# Mutating a minibinder against a GAF domain-containing protein

Our target is a GAF domain-containing protein from Enterobacteriaceae.

Target sequence: MKRETWNVPHQAQGVTFASIYRRKKAMLTLGQAALEDAWEYMAPRECALLILDETACILSRNGDPQTLQQLSVLGFNDGTYCAEGIIGTCALSLAAISGQAVKTMADQHFKQALWNWAFCATPLFDSKGRLTGTIALACPVEQTTAADLPLTLAIAREVGTFTADGQFAR

Starting binder sequence: MTPERERLVLKAFRELGGRPVMERRYARVAREVERRGIDTEEDSRRLVAEAWEEMKREMWEWVKSQ

In silico complex, binder last:
């Protein structure tokens, strides 16, 4: 893997994506509501909010339309796999690996294509402590603030509240 | 807060929708980050947990007033 090259990441499409989406429907219903609540607070801020599954596949996006368009140009769409072996070092995959909230920005990313971006991500766990997905915030690197990681954690806590037993994200 | 009260608060939260309550919570988190100078994952987690517990207590007072 080279820092300078960027290929659009692999994307689950069609029936494959529909199958993944259906399997995570309960998390998505709750997570999409949490993203709407957070976006209502953040708007019109230049940021995007993401829900990924346990394999770092993007399942849902919300946020600023222009920021979402910029992510789409990079290939970060519903179904896109963001594993470290695919996009290099980035919070979108590292949160699940580490089990902790993570922020990566600029040249902390392996790929130069991501050097204009900041990502905050935190894993979601089910009531048995198993990884079930990731909540993330993405923005142009110039727009990130110290509040972004705590806000990402707060969004994840809302998702945990909506799950059957009120489980908390870590 | 007792486990029983927590269940009632979370049930009401789910049934009534969280949007107005969550906007206040997000605003509080952002305000406290700036005020405290929070810059670590651990402190972020603690702040979010504190804000969540405070939100639950505020919501319990609303539940009681119904």

Every structure and binding outcome we discuss is a computer prediction rather than a measurement.

## Glutamate 23 to glutamine, alanine 49 to aspartate

Our first binder mutant is predicted to bind more tightly than the start. In helix 2, Glu23 sits near a like charge, the target's Glu40. Neutral Gln23 removes that repulsion and hydrogen-bonds to the target backbone at Asp37 and Tyr41. In helix 3, Ala49 hardly reaches the target's Arg157, whereas Asp49 forms a salt bridge with it. Either mutation could explain the gain, and both enter the running best.

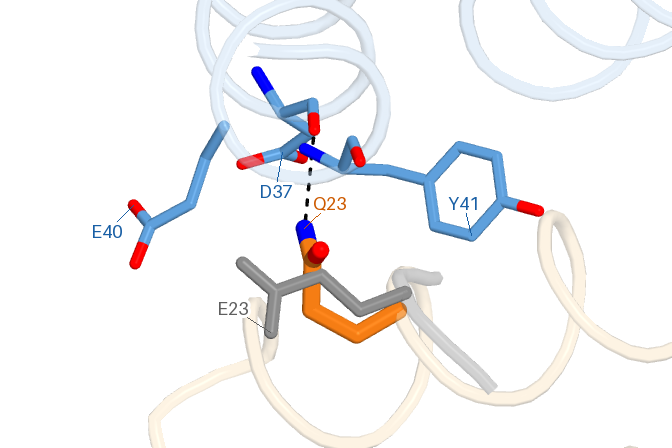
Glutamate 23 to glutamine beside target Asp37, Glu40 and Tyr41, with the old side chain gray, the new one orange and target residues blue. In every panel, a dashed line is a polar contact in that particular model; the text counts only contacts that most of the models share.

## Methionine 22 to tyrosine, valine 48 to tryptophan, tryptophan 52 to methionine

Predicted binding is far weaker than for the running best. Met22 normally lies against the target's Asp37 and Glu158, while the binder's Val48 and Trp52, in helix 3, cover the target from Leu153 to Thr161. The mutant has no reliable placement, so we can only suspect crowding by the new rings or the loss of Trp52's hydrogen bond to Thr161.

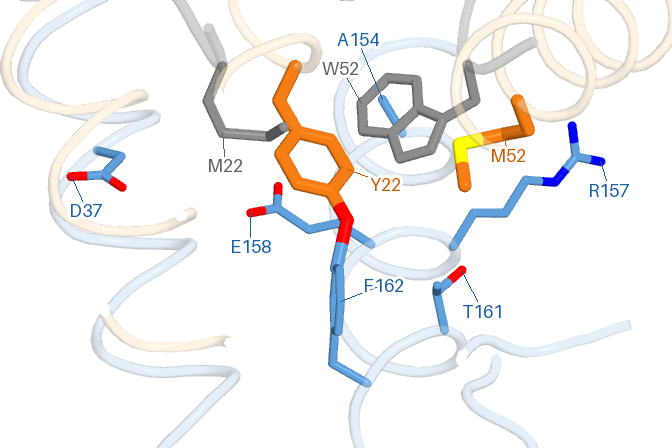
Methionine 22 to tyrosine and tryptophan 52 to methionine, near target Asp37, Arg157, Glu158 and Thr161.

## Serine 44 to aspartate, glutamate 53 to arginine

These helix 3 mutations are predicted to be strongly deleterious, and the complex becomes too uncertain to read. The binder's Ser44 rests on the target's Pro150, a nonpolar surface that may tolerate a charge poorly. Its Glu53 only grazes the target's Arg157, which an arginine might repel.

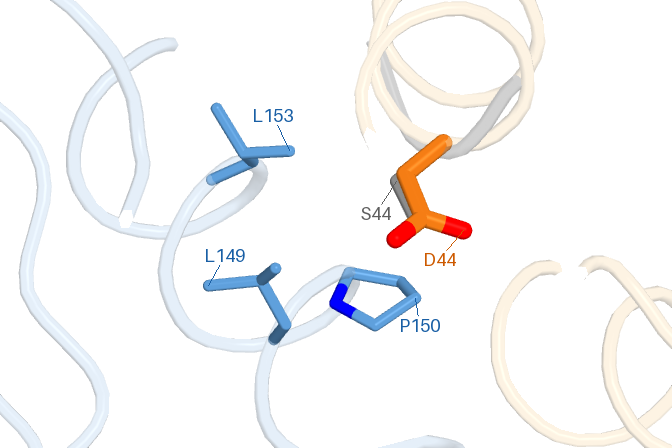
Serine 44 to aspartate, near target Leu149, Pro150 and Leu153.

## Methionine 22 to glycine

On its own, this mutation is predicted to be very harmful. No dependable binding arrangement emerges. Glycine removes the side chain that meets the target's Asp37 and Glu158, and it may also loosen the binder's helix 2, since it is a poor helix former.

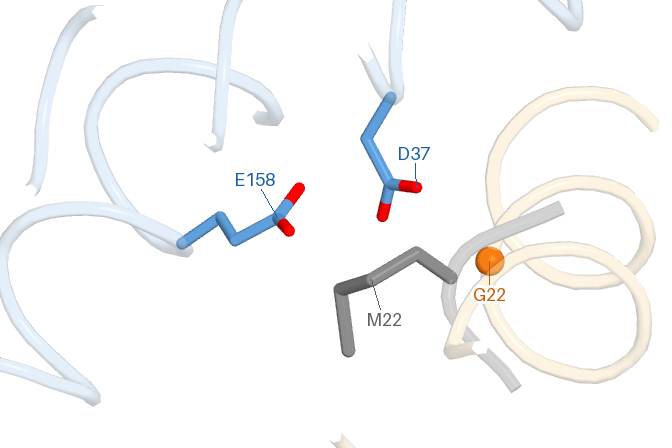
Methionine 22 to glycine, beside target Asp37 and Glu158.

## Glutamine 23 to asparagine, aspartate 49 to serine

The predicted effect is strongly negative, and we cannot place the binder with confidence. Asparagine is one carbon shorter than glutamine and may fall short of the target backbone at Asp37 and Tyr41. Serine has no charge to pair with the target's Arg157. We cannot tell which matters more.

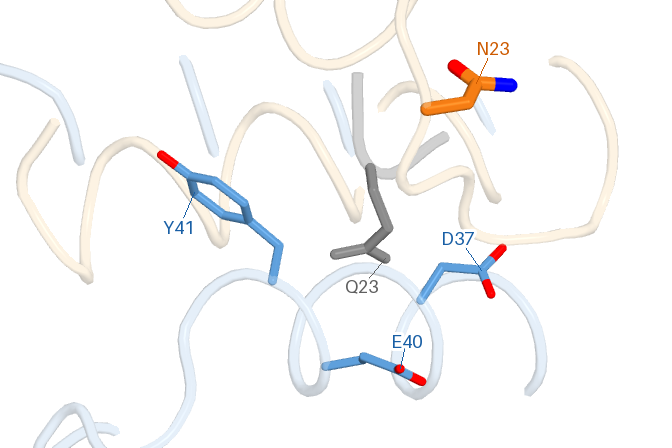
Glutamine 23 to asparagine, laid onto the earlier design's pose, with target Asp37, Glu40 and Tyr41.

## Tyrosine 26 to phenylalanine

Removing this one hydroxyl from helix 2 is predicted to be beneficial. The ring stays in a largely nonpolar pocket formed by the target's Asp37, Ala38, Tyr41, Leu151, Ala154 and Ile155. It gives up its hydrogen bond to the target's Glu158, which now makes a salt bridge with the binder's Arg25. Perhaps the pocket prefers a plain ring, and Glu158 a charged partner. Phe26 joins the running best.

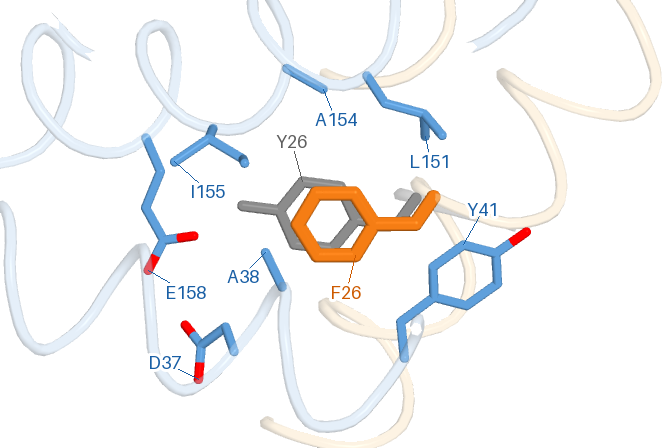
Tyrosine 26 to phenylalanine, among target Ala38, Tyr41, Leu151, Ile155 and Glu158.

## Glutamine 23 to glutamate, aspartate 49 to alanine

With these two starting residues restored, the binder is predicted to bind much more weakly. There is no trustworthy complex to inspect, but we can infer that repulsion from the target's Glu40 returns and the salt bridge to its Arg157 disappears. Phe26 apparently cannot make up for that.

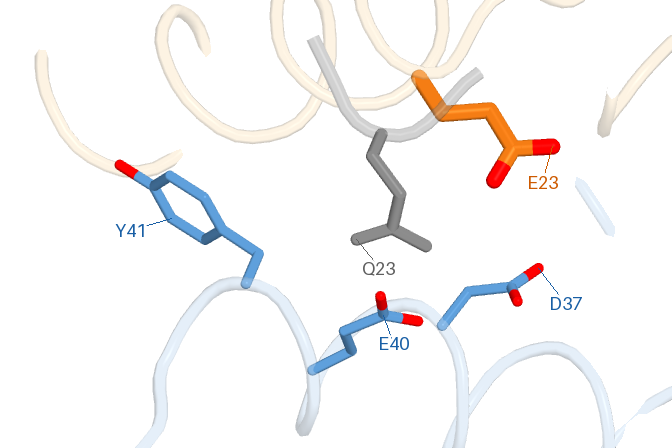
Glutamine 23 to glutamate, laid onto the earlier design's pose, near target Asp37, Glu40 and Tyr41.

## Leucine 10 to tyrosine, phenylalanine 13 to leucine, phenylalanine 26 to tryptophan

This mutant is predicted to bind far more weakly. In the binder's helix 1, Tyr10 trades the target's Phe162 for Phe168, while Leu13 still touches Phe162. Trp26 reaches the target's Glu158 but leaves Leu151, the binder shifts, and its Arg25 loses the salt bridge. Tryptophan may be too large for the pocket, though the other mutations could contribute.

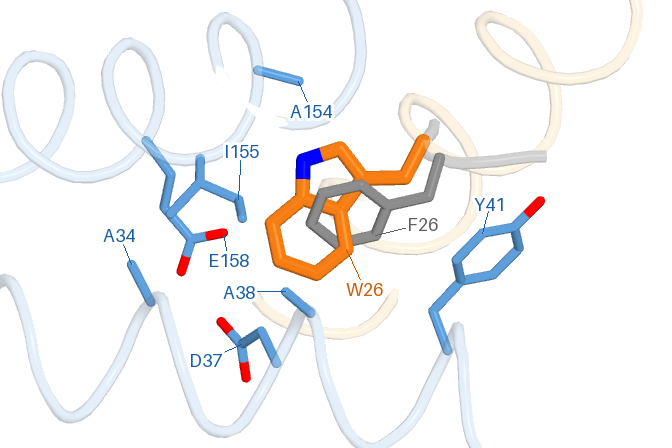
Phenylalanine 26 to tryptophan, among target Asp37, Tyr41, Ala154, Ile155 and Glu158.

## Phenylalanine 26 to leucine, glutamate 53 to aspartate

Together these are predicted to be highly deleterious. The binder's Leu26 keeps the target's Ala38, Tyr41 and Leu151 but no longer reaches Asp37, Ala154 or Ile155, and the salt bridge from the binder's Arg25 goes too. Asp53 loses only a marginal touch on the target's Arg157, so an underfilled pocket seems the likelier cause.

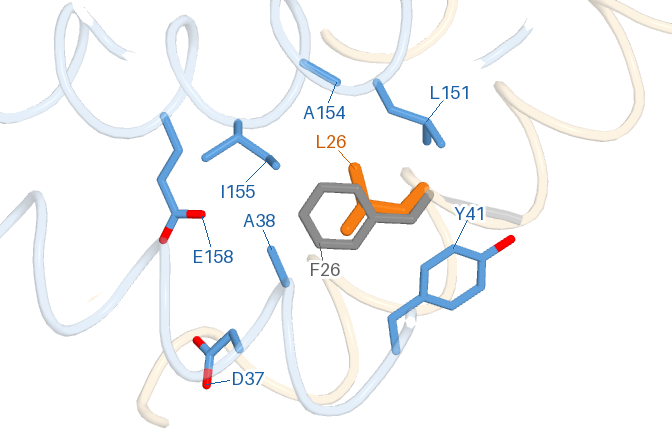
Phenylalanine 26 to leucine, among target Ala38, Tyr41, Leu151, Ala154 and Ile155.

## Leucine 10 to isoleucine, phenylalanine 26 to isoleucine

Predicted binding is much weaker, and the binder's position is left uncertain. Isoleucine branches close to the backbone and lacks a ring, so it may fill the pocket at position 26 poorly. It could also disturb the fit that the binder's Leu10 has against the target's Thr161 and Phe162.

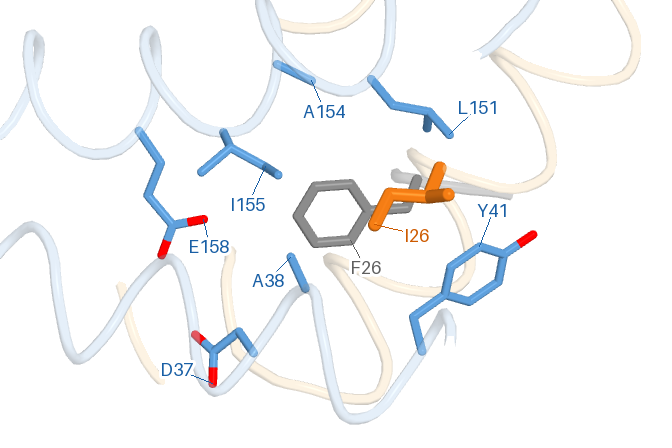
Phenylalanine 26 to isoleucine, among target Ala38, Tyr41, Leu151 and Ile155.

## Glycine 18 to arginine, arginine 25 to phenylalanine

This helix 2 pair is predicted to be helpful. The binder's Gly18 has no lasting contact, but Arg18 forms salt bridges with the target's Asp37 and Glu158 and leans on its Phe162. Phe25 surrenders the old bridge to Glu158 and lies against the target's Ala154 and Arg157. One mutation thus seems to take over the charge pairing while the other adds nonpolar contact. We carry both forward.

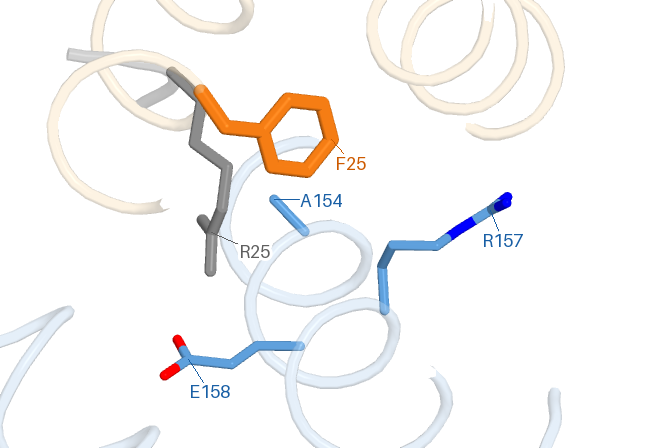
Arginine 25 to phenylalanine, beside target Ala154, Arg157 and Glu158.

## Glutamate 6 to arginine, valine 29 to isoleucine, arginine 45 to glutamate

The predicted effect of this trio is positive. In the binder's helix 1, Glu6 has no stable partner, whereas Arg6 hydrogen-bonds to the target backbone at Thr161 and Thr163 and touches Asp165. Ile29, like valine before it, sits on the target's Pro150.

In helix 3, Arg45 only brushes the target's Ala101 and Leu153. Glu45 settles against both and hydrogen-bonds to the Ala101 backbone, and the binder's nearby Glu41 gains a bond to the backbone of target Lys103. These new anchors plausibly help, though no mutation is tested alone. All three enter the running best.

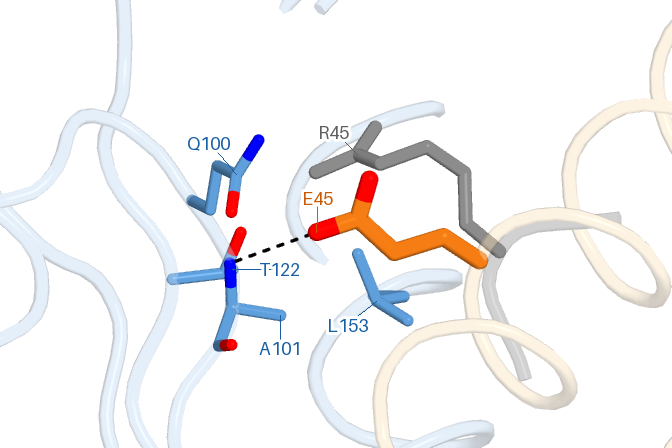
Arginine 45 to glutamate, near target Gln100, Ala101 and Leu153.

## Valine 33 to isoleucine, isoleucine 38 to arginine

This pair is predicted to be harmful. In helix 2, Ile33 keeps the target's Ala147 and Pro150 but exchanges Ala146 for Leu151. The binder's loop position 38 scarcely meets Ala146 with either side chain. Further away, its Gln23 loses its hydrogen bonds to the target backbone, so perhaps the extra bulk nudges the helix.

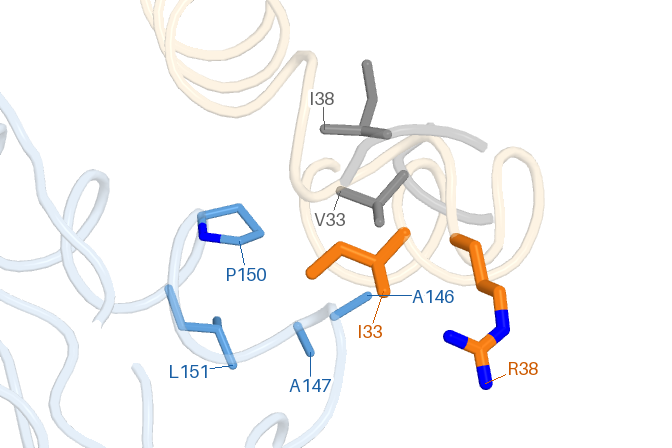
Valine 33 to isoleucine and isoleucine 38 to arginine, near target Ala146, Ala147, Pro150 and Leu151.

## Arginine 6 to isoleucine, phenylalanine 13 to tyrosine

These helix 1 mutations are predicted to weaken binding greatly. Isoleucine's side chain cannot make arginine's hydrogen bonds to the target backbone at Thr161 and Thr163, and it merely skims Gln167. The binder's Tyr13 still meets the target's Phe162. The lost anchor is the more visible explanation, though the added hydroxyl may also carry a cost.

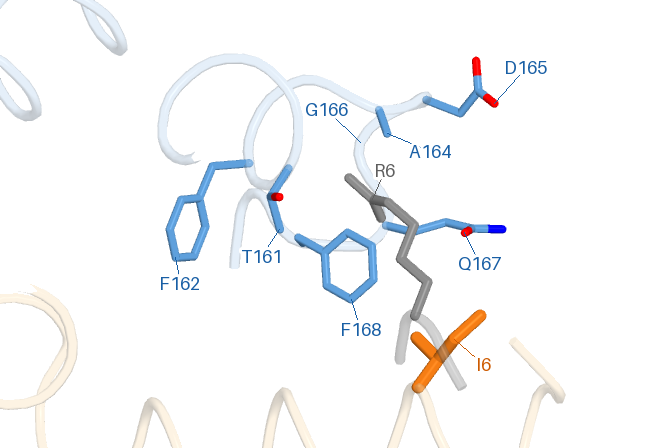
Arginine 6 to isoleucine, beside the target stretch from Thr161 to Phe168.

## Glutamine 23 to asparagine, isoleucine 38 to methionine, glutamate 41 to arginine

Predicted binding is weaker for this mutant. The binder's shorter Asn23 touches the target's Tyr41 but makes no backbone hydrogen bonds, and its Met38 stays peripheral. In helix 3, Arg41 leaves the target's Val102, Lys103 and Leu149 for Gln100 and Ala101. Arginine cannot accept a backbone hydrogen bond as glutamate can, so lost bonds at both 23 and 41 may be responsible.

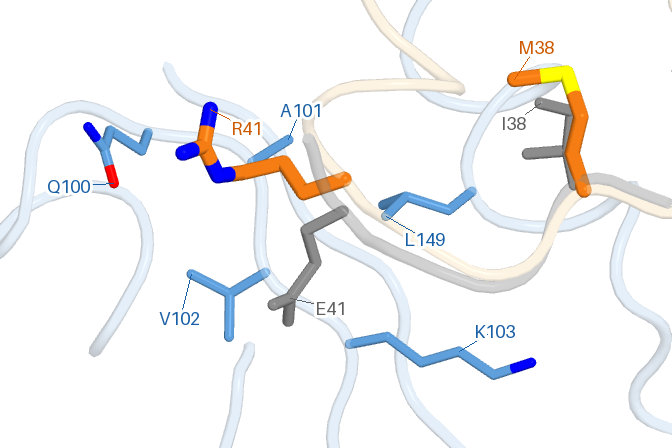
Glutamate 41 to arginine and isoleucine 38 to methionine, with target Gln100, Ala101, Val102, Lys103 and Leu149.

## Arginine 19 to glutamate, methionine 22 to phenylalanine

The predicted effect is large and negative. In helix 2, Arg19 forms salt bridges with the target's Glu36 and Asp37. Glu19 loses them and sets a negative charge beside the target's Glu40. The binder's Phe22 keeps the target's Glu158 but swaps Asp37 for Phe162. Charge reversal is a likely cause, although every mutant that replaces Met22 fares badly.

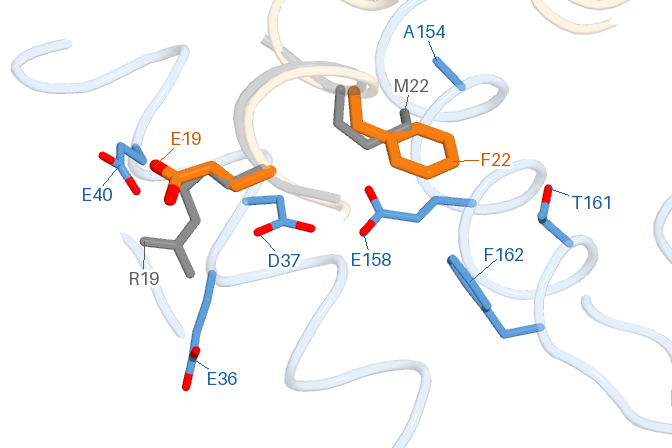
Arginine 19 to glutamate and methionine 22 to phenylalanine, near target Glu36, Asp37, Glu40, Glu158 and Phe162.

## The resulting design

The best design overall carries Arg6, Arg18, Gln23, Phe25, Phe26, Ile29, Glu45 and Asp49. It is predicted to bind far more tightly than the start, and its interface is modelled with confidence.

Final binder sequence: MTPERRRLVLKAFRELGRRPVMQRFFARIAREVERRGIDTEEDSERLVDEAWEEMKREMWEWVKSQ

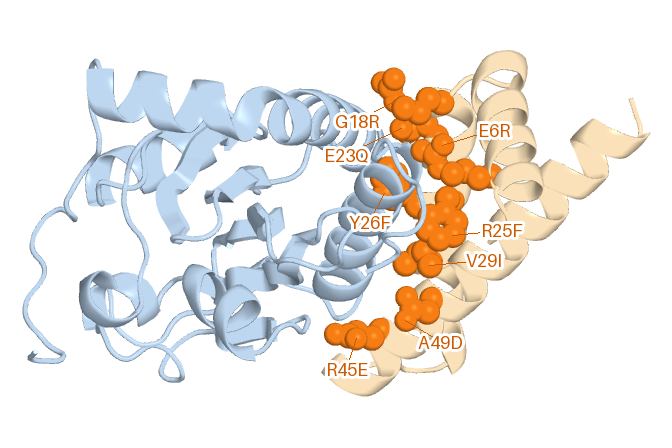
The final complex, with the target pale blue, the binder pale orange and side chains that differ from the start as orange spheres.

## What this target wants

The predictions favor a nonpolar center, with the binder's Phe26 filling the pocket between the target's Tyr41 and Ile155. Around it, binder Phe25, Ile29, Val33 and Val48 cover the target from Ala146 to Ala154. Binder Leu10 and Phe13 meet the target's Phe162, while flexible Met22 and bulky Trp52 lie against its Glu158.

Around that center, they favor complementary charges: arginines at binder positions 18 and 19 for the target's Glu36, Asp37 and Glu158, and aspartate at 49 for its Arg157. They also favor side chains long enough to hydrogen-bond to the target backbone, namely the binder's Arg6, Gln23, Glu41 and Glu45.

They disfavor acidic residues at binder positions 19, 23 and 44, a shortened side chain at 23, replacing Met22, and larger or nonaromatic residues at 26. Only the preferences for phenylalanine over tyrosine at 26 and methionine over glycine at 22 rest on single mutations, so we hold the others more loosely.